# Fitting a minibinder to holo-[acyl-carrier-protein] synthase

How do you grip a surface where long, positively charged side chains surround greasy ones, beside a glycine-rich loop that offers mostly backbone? That was the problem posed by this site on holo-[acyl-carrier-protein] synthase from Thermodesulfobacteriales. Every structure here was computed, and every verdict on binding came from a predicted interface, with nothing measured.

The target: MLVGVGVDLVAVERVARLWKRYGKRFLRFFAEEEVAYARSRARGAEALAGAWAAKEALGKALGTGLSGFSPREVALVRRENGAPELRLSGRVARILEERKARAWVSLTHEAGVAAAVVILERS

The starting binder, 90 residues long: MTVQEKAEKLADKLEEKGYDESLFPISSFIDSLIEGGNGATMEQLLEFLDFTKEEAEEAIEEDKDSEEDVELYEKDLELIDEIKELVKKL

Modelled complex:
Amino acid sequence: MLVGVGVDLVAVERVARLWKRYGKRFLRFFAEEEVAYARSRARGAEALAGAWAAKEALGKALGTGLSGFSPREVALVRRENGAPELRLSGRVARILEERKARAWVSLTHEAGVAAAVVILERS
Amino acid sequence: MTVQEKAEKLADKLEEKGYDESLFPISSFIDSLIEGGNGATMEQLLEFLDFTKEEAEEAIEEDKDSEEDVELYEKDLELIDEIKELVKKL
């Protein structure tokens, strides 16, 4: 049963500017895995833009925004086949457990914009 | 005033003050409130501001040997407190 849906768009150029200007102060809003993945990519800012879009999309699906947990607790990770997946930890993981929900994510990029959709499914 | 109207007023006040984008997650949260898309309340924005403050305090402890980094994070703390006061007035 679907119990939430969220979508968000993030401009890659904005993320590139923030990363360049603020460095580690900007990166501290991401999980270490997300930062490592972005640093491994020629288009790392695109990877971080997708990760932020996924965090915001989850907040929209929950109906609370990112309140009550750190953005780092919502990590966009990659399966062996490259498919995106959300790894939830800490307080956000407990919220999903309390709602008996699983989070699904899909990403795309086009024209300098990263888009993410998150669906919450009650198991 | 609606949450969206309060968020719009807050965004206008922050623009007037020329606040730095160093606190991108806060501006992102406010933009989402204006859109009406994240379902959050002004109280939840205050909770998010508290989490962001805790993260800045943690960064200070991690980077305490760098006077430059500590100074930048301390400016972030001051900015967060100012934003909280603006939110409380709305």
């Amino acid at each position: 049963m679907l119990v939430g849906v969220g979508v968000d768009l993030v401009a890659v150029e904005r993320v590139a500017r923030l990363w360049k200007r603020y460095g580690k102060r900007f990166l501290r809003f991401f999980a270490e895995e997300e930062v490592a993945y972005a640093r491994s990519r020629a288009r790392g800012a695109e990877a971080l833009a997708g990760a932020w879009a996924a965090k915001e999309a989850l907040g929209k699906a929950l109906g609370t925004g990112l309140s009550g947990f750190s953005p780092r607790e919502v990590a966009l990770v990659r399966r062996e086949n490259g498919a995106p997946e959300l790894r939830l930890s800490g307080r956000v993981a407990r919220i999903l457990e309390e709602r008996k929900a699983r989070a699904w994510v899909s990403l795309t990029h086009e024209a300098g914009v990263a888009a993410a959709v998150v669906i919450l499914e009650r198991s | 005033m609606t949450v969206q109207e309060k968020a719009e007023k807050l965004a206008d006040k922050l623009e007037e003050k020329g606040y730095d984008e160093s606190l991108f997650p806060i501006s992102s949260f406010i933009d989402s409130l204006i859109e009406g898309g994240n379902g959050a309340t002004m109280e939840q924005l205050l909770e998010f501001l508290d989490f962001t403050k805790e993260e800045a305090e943690e960064a200070i402890e991690e980077d305490k040997d760098s006077e430059e980094d500590v100074e930048l994070y301390e400016k972030d703390l001051e900015l967060i407190d100012e934003i909280k006061e603006l939110v409380k007035k709305l």

The binder's second helix set F24 and P25 against the target's hydrophobic patch around W52. Its N38 and third helix followed the target's loop from G63 to S70, while acids on its third and fourth helices met the target's K24, R25, R28 and R72.

## E55G

The binder carrying E55G was predicted to bind about as well as the best design so far, the starting one. Glycine gave up the third-helix glutamate's salt bridge to the target's R28 and its hydrogen bond to S70. Apparently neither was essential here. The edit was not kept.

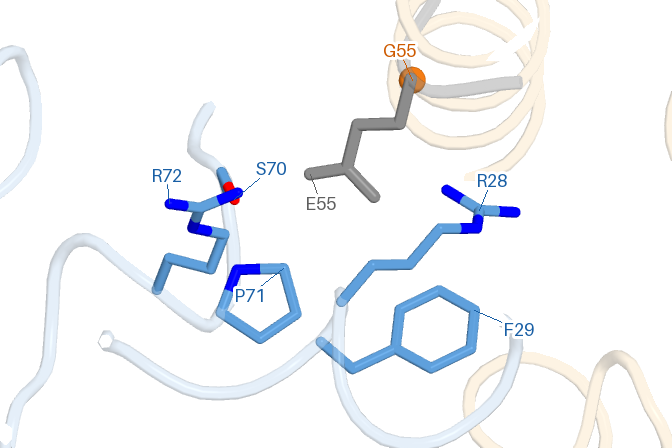
E55G near the target's R28, S70 and R72, with the old side chain gray, the new one orange and target residues blue. Here and below, any dashes link polar atoms that lie close in one sampled model; the text follows the consensus of the predictions, so the two can differ.

## F24Y, S32L, N38L and E55Q

Grafting on F24Y, S32L, N38L and E55Q loosened the predicted grip. Tyrosine lost the phenylalanine's packing against the target's R14, L18, F26 and W52, perhaps because a hydroxyl suited that patch poorly. The binder's L38 lost the backbone hydrogen bonds to the target's T64 and G65, L32 only grazed G65, and Q55 formed no salt bridge. The blame could not be divided, and all four were dropped.

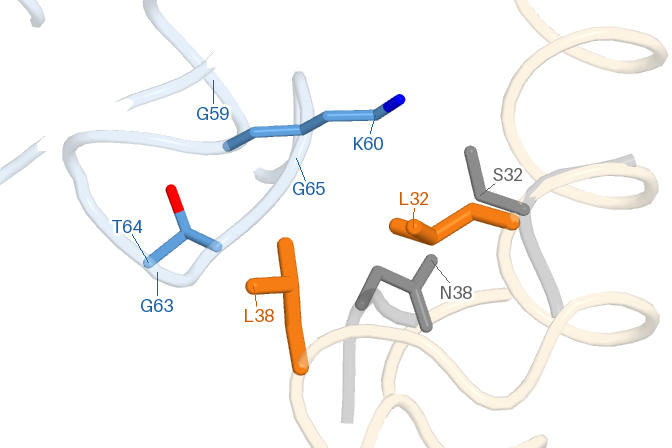
N38L and S32L near the target's K60, T64 and G65, with the old binder laid onto the new pose.

## E21S, F24M, Q44A and E55Q

E21S, F24M, Q44A and E55Q rendered the binder less potent in the prediction. Serine abandoned a salt bridge to the target's R14, and methionine retained the hydrophobic contacts but no longer leaned on that arginine. Alanine lost the packing on the target's T64 and S67, while Q55 managed a hydrogen bond to R72. Several small losses may have added up.

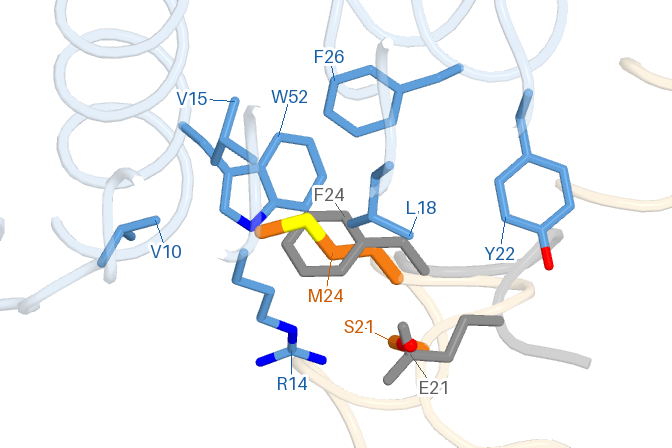
F24M and E21S beside the target's R14, L18, F26 and W52.

## S22T

With S22T, the binder roughly matched the best design so far in predicted binding. This loop serine had rested on the target's Y22 and hydrogen-bonded to R25, and threonine only brushed them. A new salt bridge from the binder's D31 to the target's R14 may have compensated. Serine stayed.

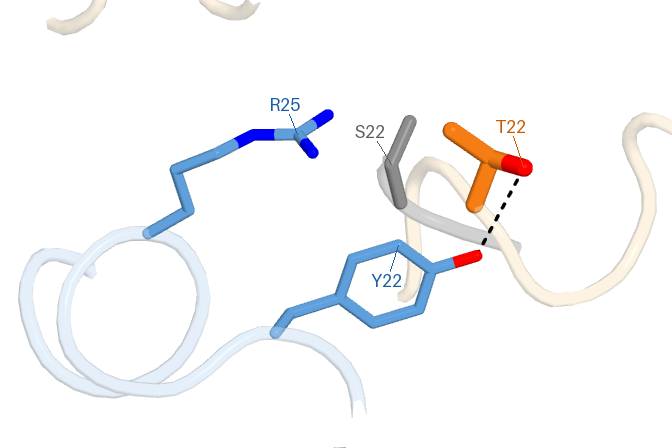
S22T beside the target's Y22 and R25.

## E21R, P25E, F29Q and T52E

Adding E21R, P25E, F29Q and T52E greatly weakened the predicted hold, and no reliable pose emerged. We can therefore reason only from the old contacts. The binder's E21 had paired with the target's R14, which arginine might repel, and P25 had lain on the target's F29 and W52, unpromising neighbors for a charge. The binder's own F29 had covered the target's G65 to S67, while its T52 had no lasting contact.

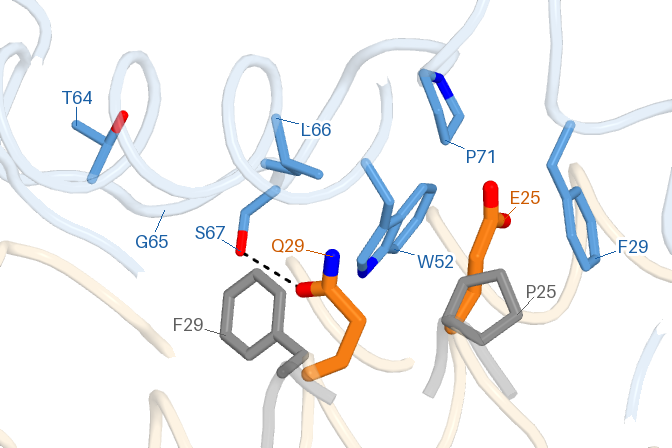
F29Q and P25E, with the target's F29, W52 and G65 to S67.

## F29V, G37W, A40E and D69Y

F29V, G37W, A40E and D69Y left the binder about equally potent, by prediction. Valine scarcely reached the target's L66 and S67, suggesting that the binder could spare its ring there. Tryptophan, like glycine, only skimmed the target's K60, glutamate took over the packing on T64, and tyrosine replaced a salt bridge to K24 with packing. The starting design remained the best.

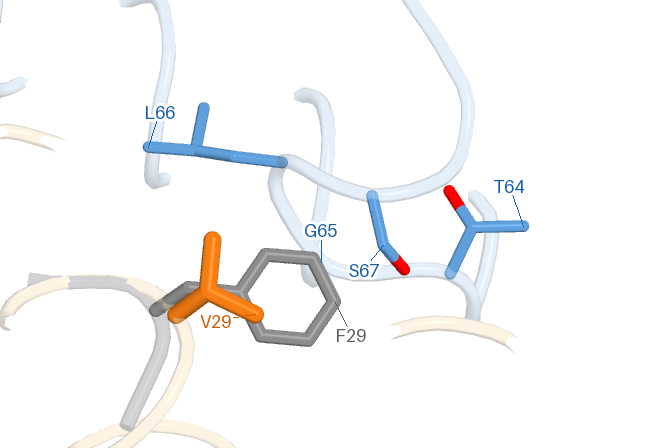
F29V beside the target's loop from T64 to S67.

## S22A, Q44A, E47L and E55D

The variant with S22A, Q44A, E47L and E55D was predicted to bind about level with the best design so far. The alanines shed contacts with the target's Y22, R25, T64 and S67, while leucine settled onto S67. Aspartate kept the hydrogen bond to the target's S70 and exchanged the R28 salt bridge for a hydrogen bond involving backbone. None was retained.

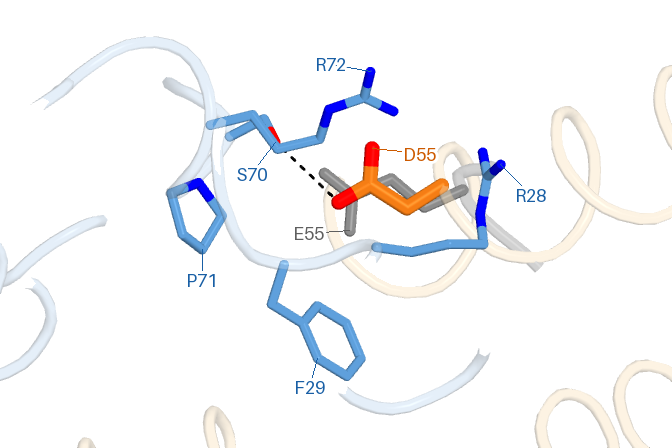
E55D near the target's R28, S70 and R72.

## D20F, F29Q, E35Q and D69M

Introducing D20F, F29Q, E35Q and D69M improved the predicted grip, and all four were carried forward. Where the binder's F29 had simply packed, glutamine hydrogen-bonded to the target's E56 and the backbone of L66, while still packing on L66. An amide plausibly suited that mix of acid and backbone, although the same edit had appeared in a much weaker variant.

The binder's Q35 turned a salt bridge to the target's K60 into a hydrogen bond, M69 traded the K24 salt bridge for packing on K24 and R25, and F20 let go of Y22. The credit belonged to the set.

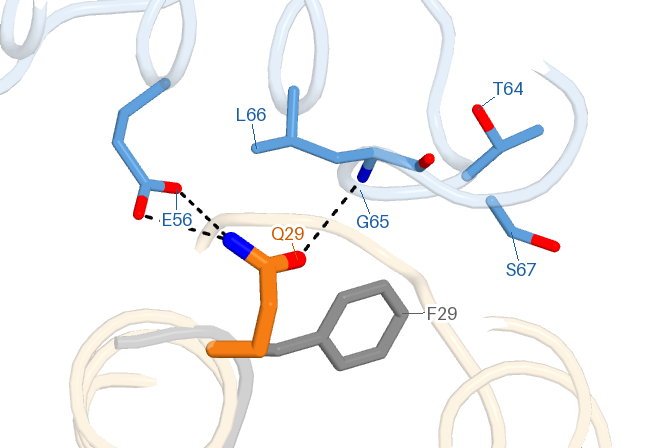
F29Q beside the target's E56 and L66.

## N38D, A40N, E47L and E55R

N38D, A40N, E47L and E55R made the binder far less potent in the model than the new best. Aspartate lost the hold on the target's K60, T64 and G65, asparagine left T64, and leucine could not hydrogen-bond to S67. Arginine replaced an acid that by now bridged the target's R28 and R72, probably inviting repulsion. The binder's Q29 lost its hydrogen bonds too.

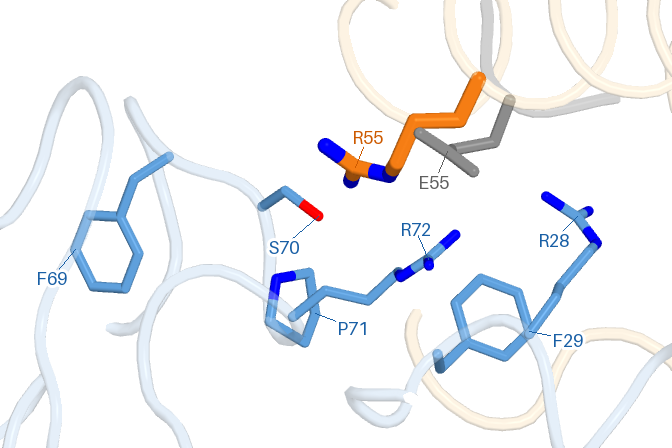
E55R near the target's R28 and R72.

## S28R, F51V, A59H and L72W

Carrying S28R, F51V, A59H and L72W, the binder fell far below the best design so far in predicted binding. Arginine gained salt bridges to the target's D8 and E56, but lost serine's hydrogen bond to W52 and came close to the like-charged R14. Valine shifted from the target's F29, S70 and P71 to G68 and F69, histidine lost the packing on R28, and tryptophan stayed on R25. New salt bridges, you see, guaranteed nothing.

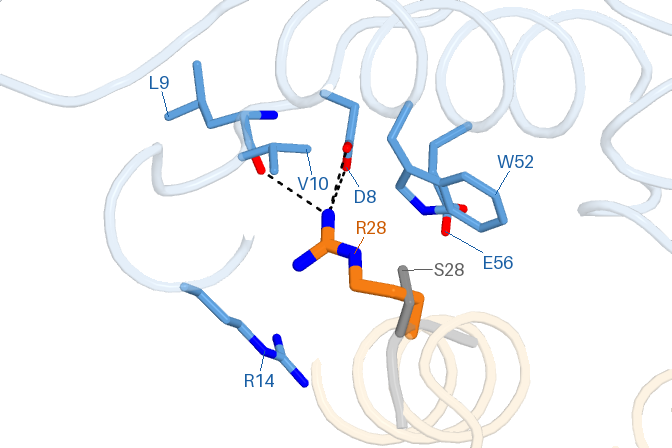
S28R among the target's D8, R14, W52 and E56.

## N38A, E55M, E62V and L72N

Grafting N38A, E55M, E62V and L72N onto the best design so far loosened its modelled grip. Alanine lost the backbone hydrogen bonds to the target's T64 and G65. Methionine still lay on the target's F29, and asparagine on R25, but the salt bridges from the binder's E55 and E62 to the target's R28 and R72 vanished. Removing both acids together may have been costly.

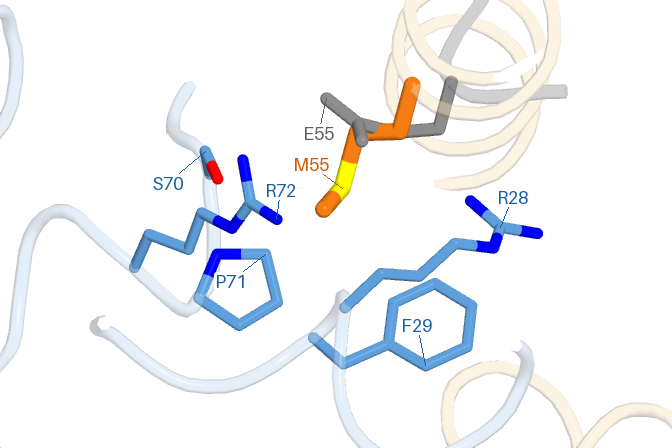
E55M near the target's R28, F29 and R72.

## F24I, G37E, E55Q and E62Y

F24I, G37E, E55Q and E62Y rendered predicted binding much weaker. Isoleucine preserved the packing on the target's L18, F26 and W52, and E37 hardly met K60, so those contacts explained little. But the same two acids were gone again, the pose shifted, and the binder's Q29 lost its hydrogen bonds.

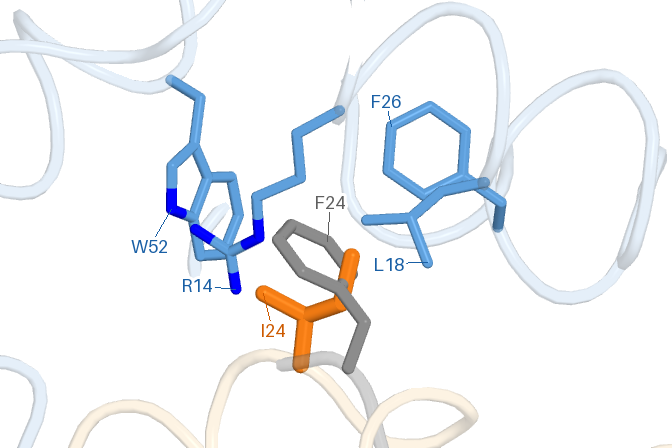
F24I against the target's L18, F26 and W52.

## Q29F, N38I, E55V and D76A

The binder with Q29F, N38I, E55V and D76A was predicted to do far worse than the best design so far, with no trustworthy pose. These edits replaced two amides at the target's loop and the acids paired with its R25, R28 and R72. Stripping so much polar chemistry at once probably left too little to position the binder.

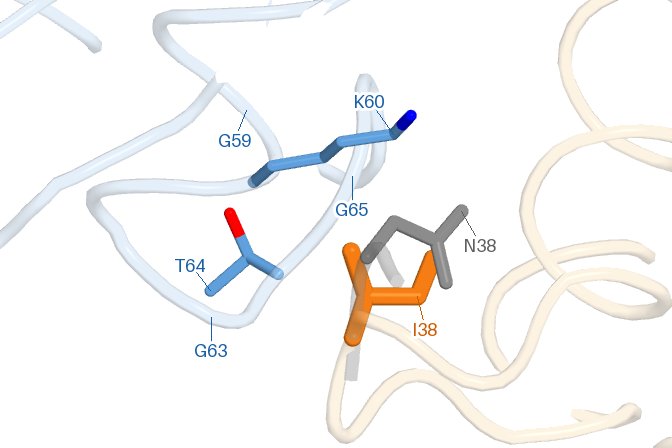
N38I, with the target's K60 and G63 to G65.

## Q44H, E47N, E55D and A56Y

Building in Q44H, E47N, E55D and A56Y tightened the predicted grip, and this became the best design so far. All four lay on the third helix. Histidine kept the packing on the target's T64 and S67 and added a hydrogen bond to S67 involving backbone, while asparagine preserved the existing bond to that serine. Aspartate engaged the target's S70 and R72, and tyrosine reached its F29, where alanine had made no steady contact.

The binder's N38 also switched its hydrogen bonds to the backbone of the target's V5 and K60. The new aromatic packing may have helped, but no variant isolated it.

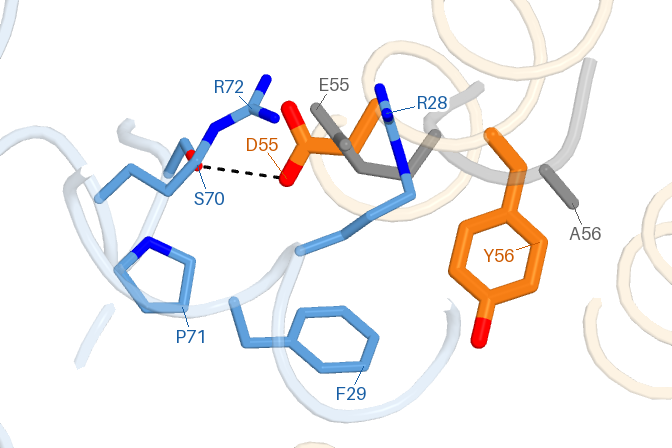
E55D and A56Y near the target's F29, S70 and R72.

## F51I

F51I, on its own, made the binder more potent in the prediction, and it was kept. Isoleucine retained the ring's packing on the target's G68, F69 and R91 and added S70, so a compact, branched side chain may have fitted this loop better. Valine had appeared here in a much weaker variant, but among other edits. Farther off, the binder's E21 regained its salt bridge to the target's R14.

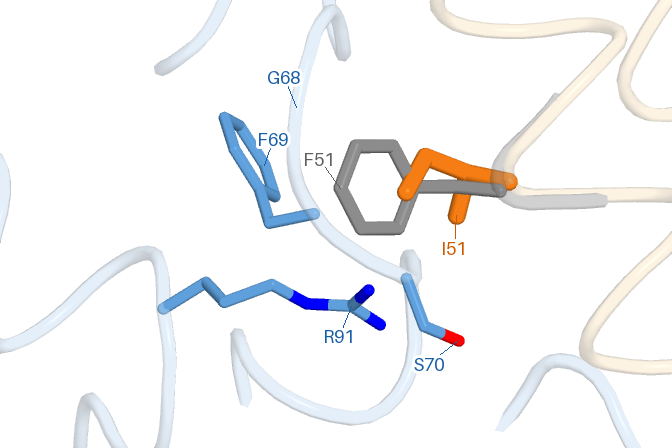
F51I against the target's G68, F69, S70 and R91.

## S22N, F24W, P25D and S28A

With S22N, F24W, P25D and S28A, the binder underperformed the best design so far in predicted binding. Tryptophan extended the packing to the target's F29, but alanine erased the hydrogen bonds to W52 and E56. Aspartate put a charge against the target's F29 and W52, asparagine slipped from Y22, and the binder's S27 and D31 both released R14. The polar losses plausibly outweighed the larger ring.

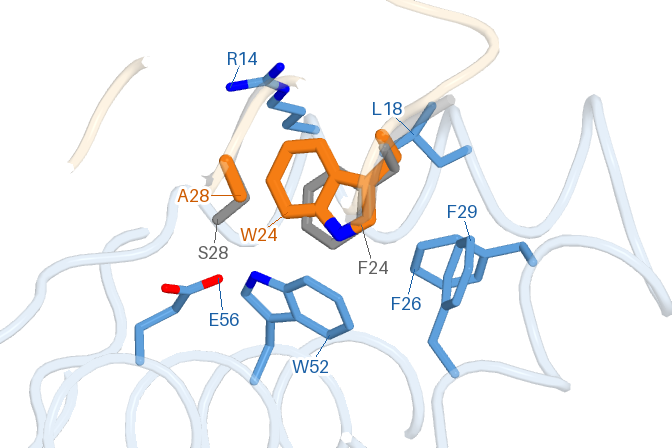
F24W and S28A near the target's F26, F29, W52 and E56.

## What this target wants

The overall best was the F51I variant, which also carried D20F, F29Q, E35Q, Q44H, E47N, E55D, A56Y and D69M. Its modelled interface was confident, and its predicted binding far exceeded that of the start.

Its sequence: MTVQEKAEKLADKLEEKGYFESLFPISSQIDSLIQGGNGATMEHLLNFLDITKEDYEEAIEEDKDSEEMVELYEKDLELIDEIKELVKKL

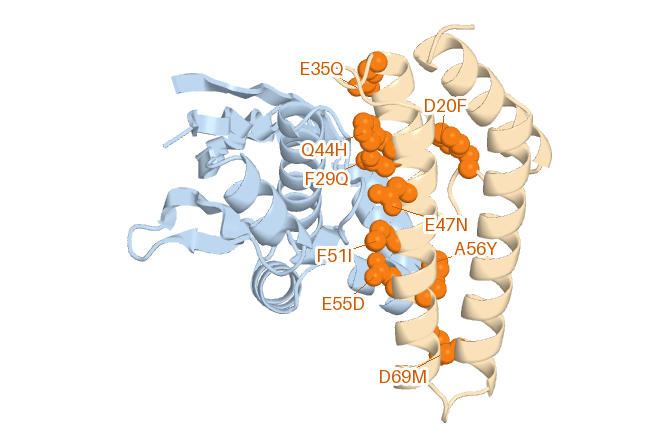
The final complex, with the target pale blue, the binder pale orange and side chains that differ from the start as orange spheres.

The predictions favored a hydrophobic center, with the binder's F24, P25 and Y56 on the target's L18, F26, F29 and W52. Beside it they favored neutral hydrogen bonders, the binder's S28 and Q29, facing the target's E56. Along the target's loop they favored the binder's polar N38, H44 and N47 and hydrophobic F48 and I51, with I51 the only gain traced to a single edit. Around the rim, the binder's acids at 21, 31, 54, 58, 62, 63 and 76 answered the target's arginines and K24, while D55 bonded to S70.

What should you avoid? Every variant that replaced the binder's F24 or N38, charged position 25, put arginine near the target's arginines, or removed the acids at 55 and 62 together was predicted to bind worse. Each of those changes came with others, so treat them as cautions drawn from combinations.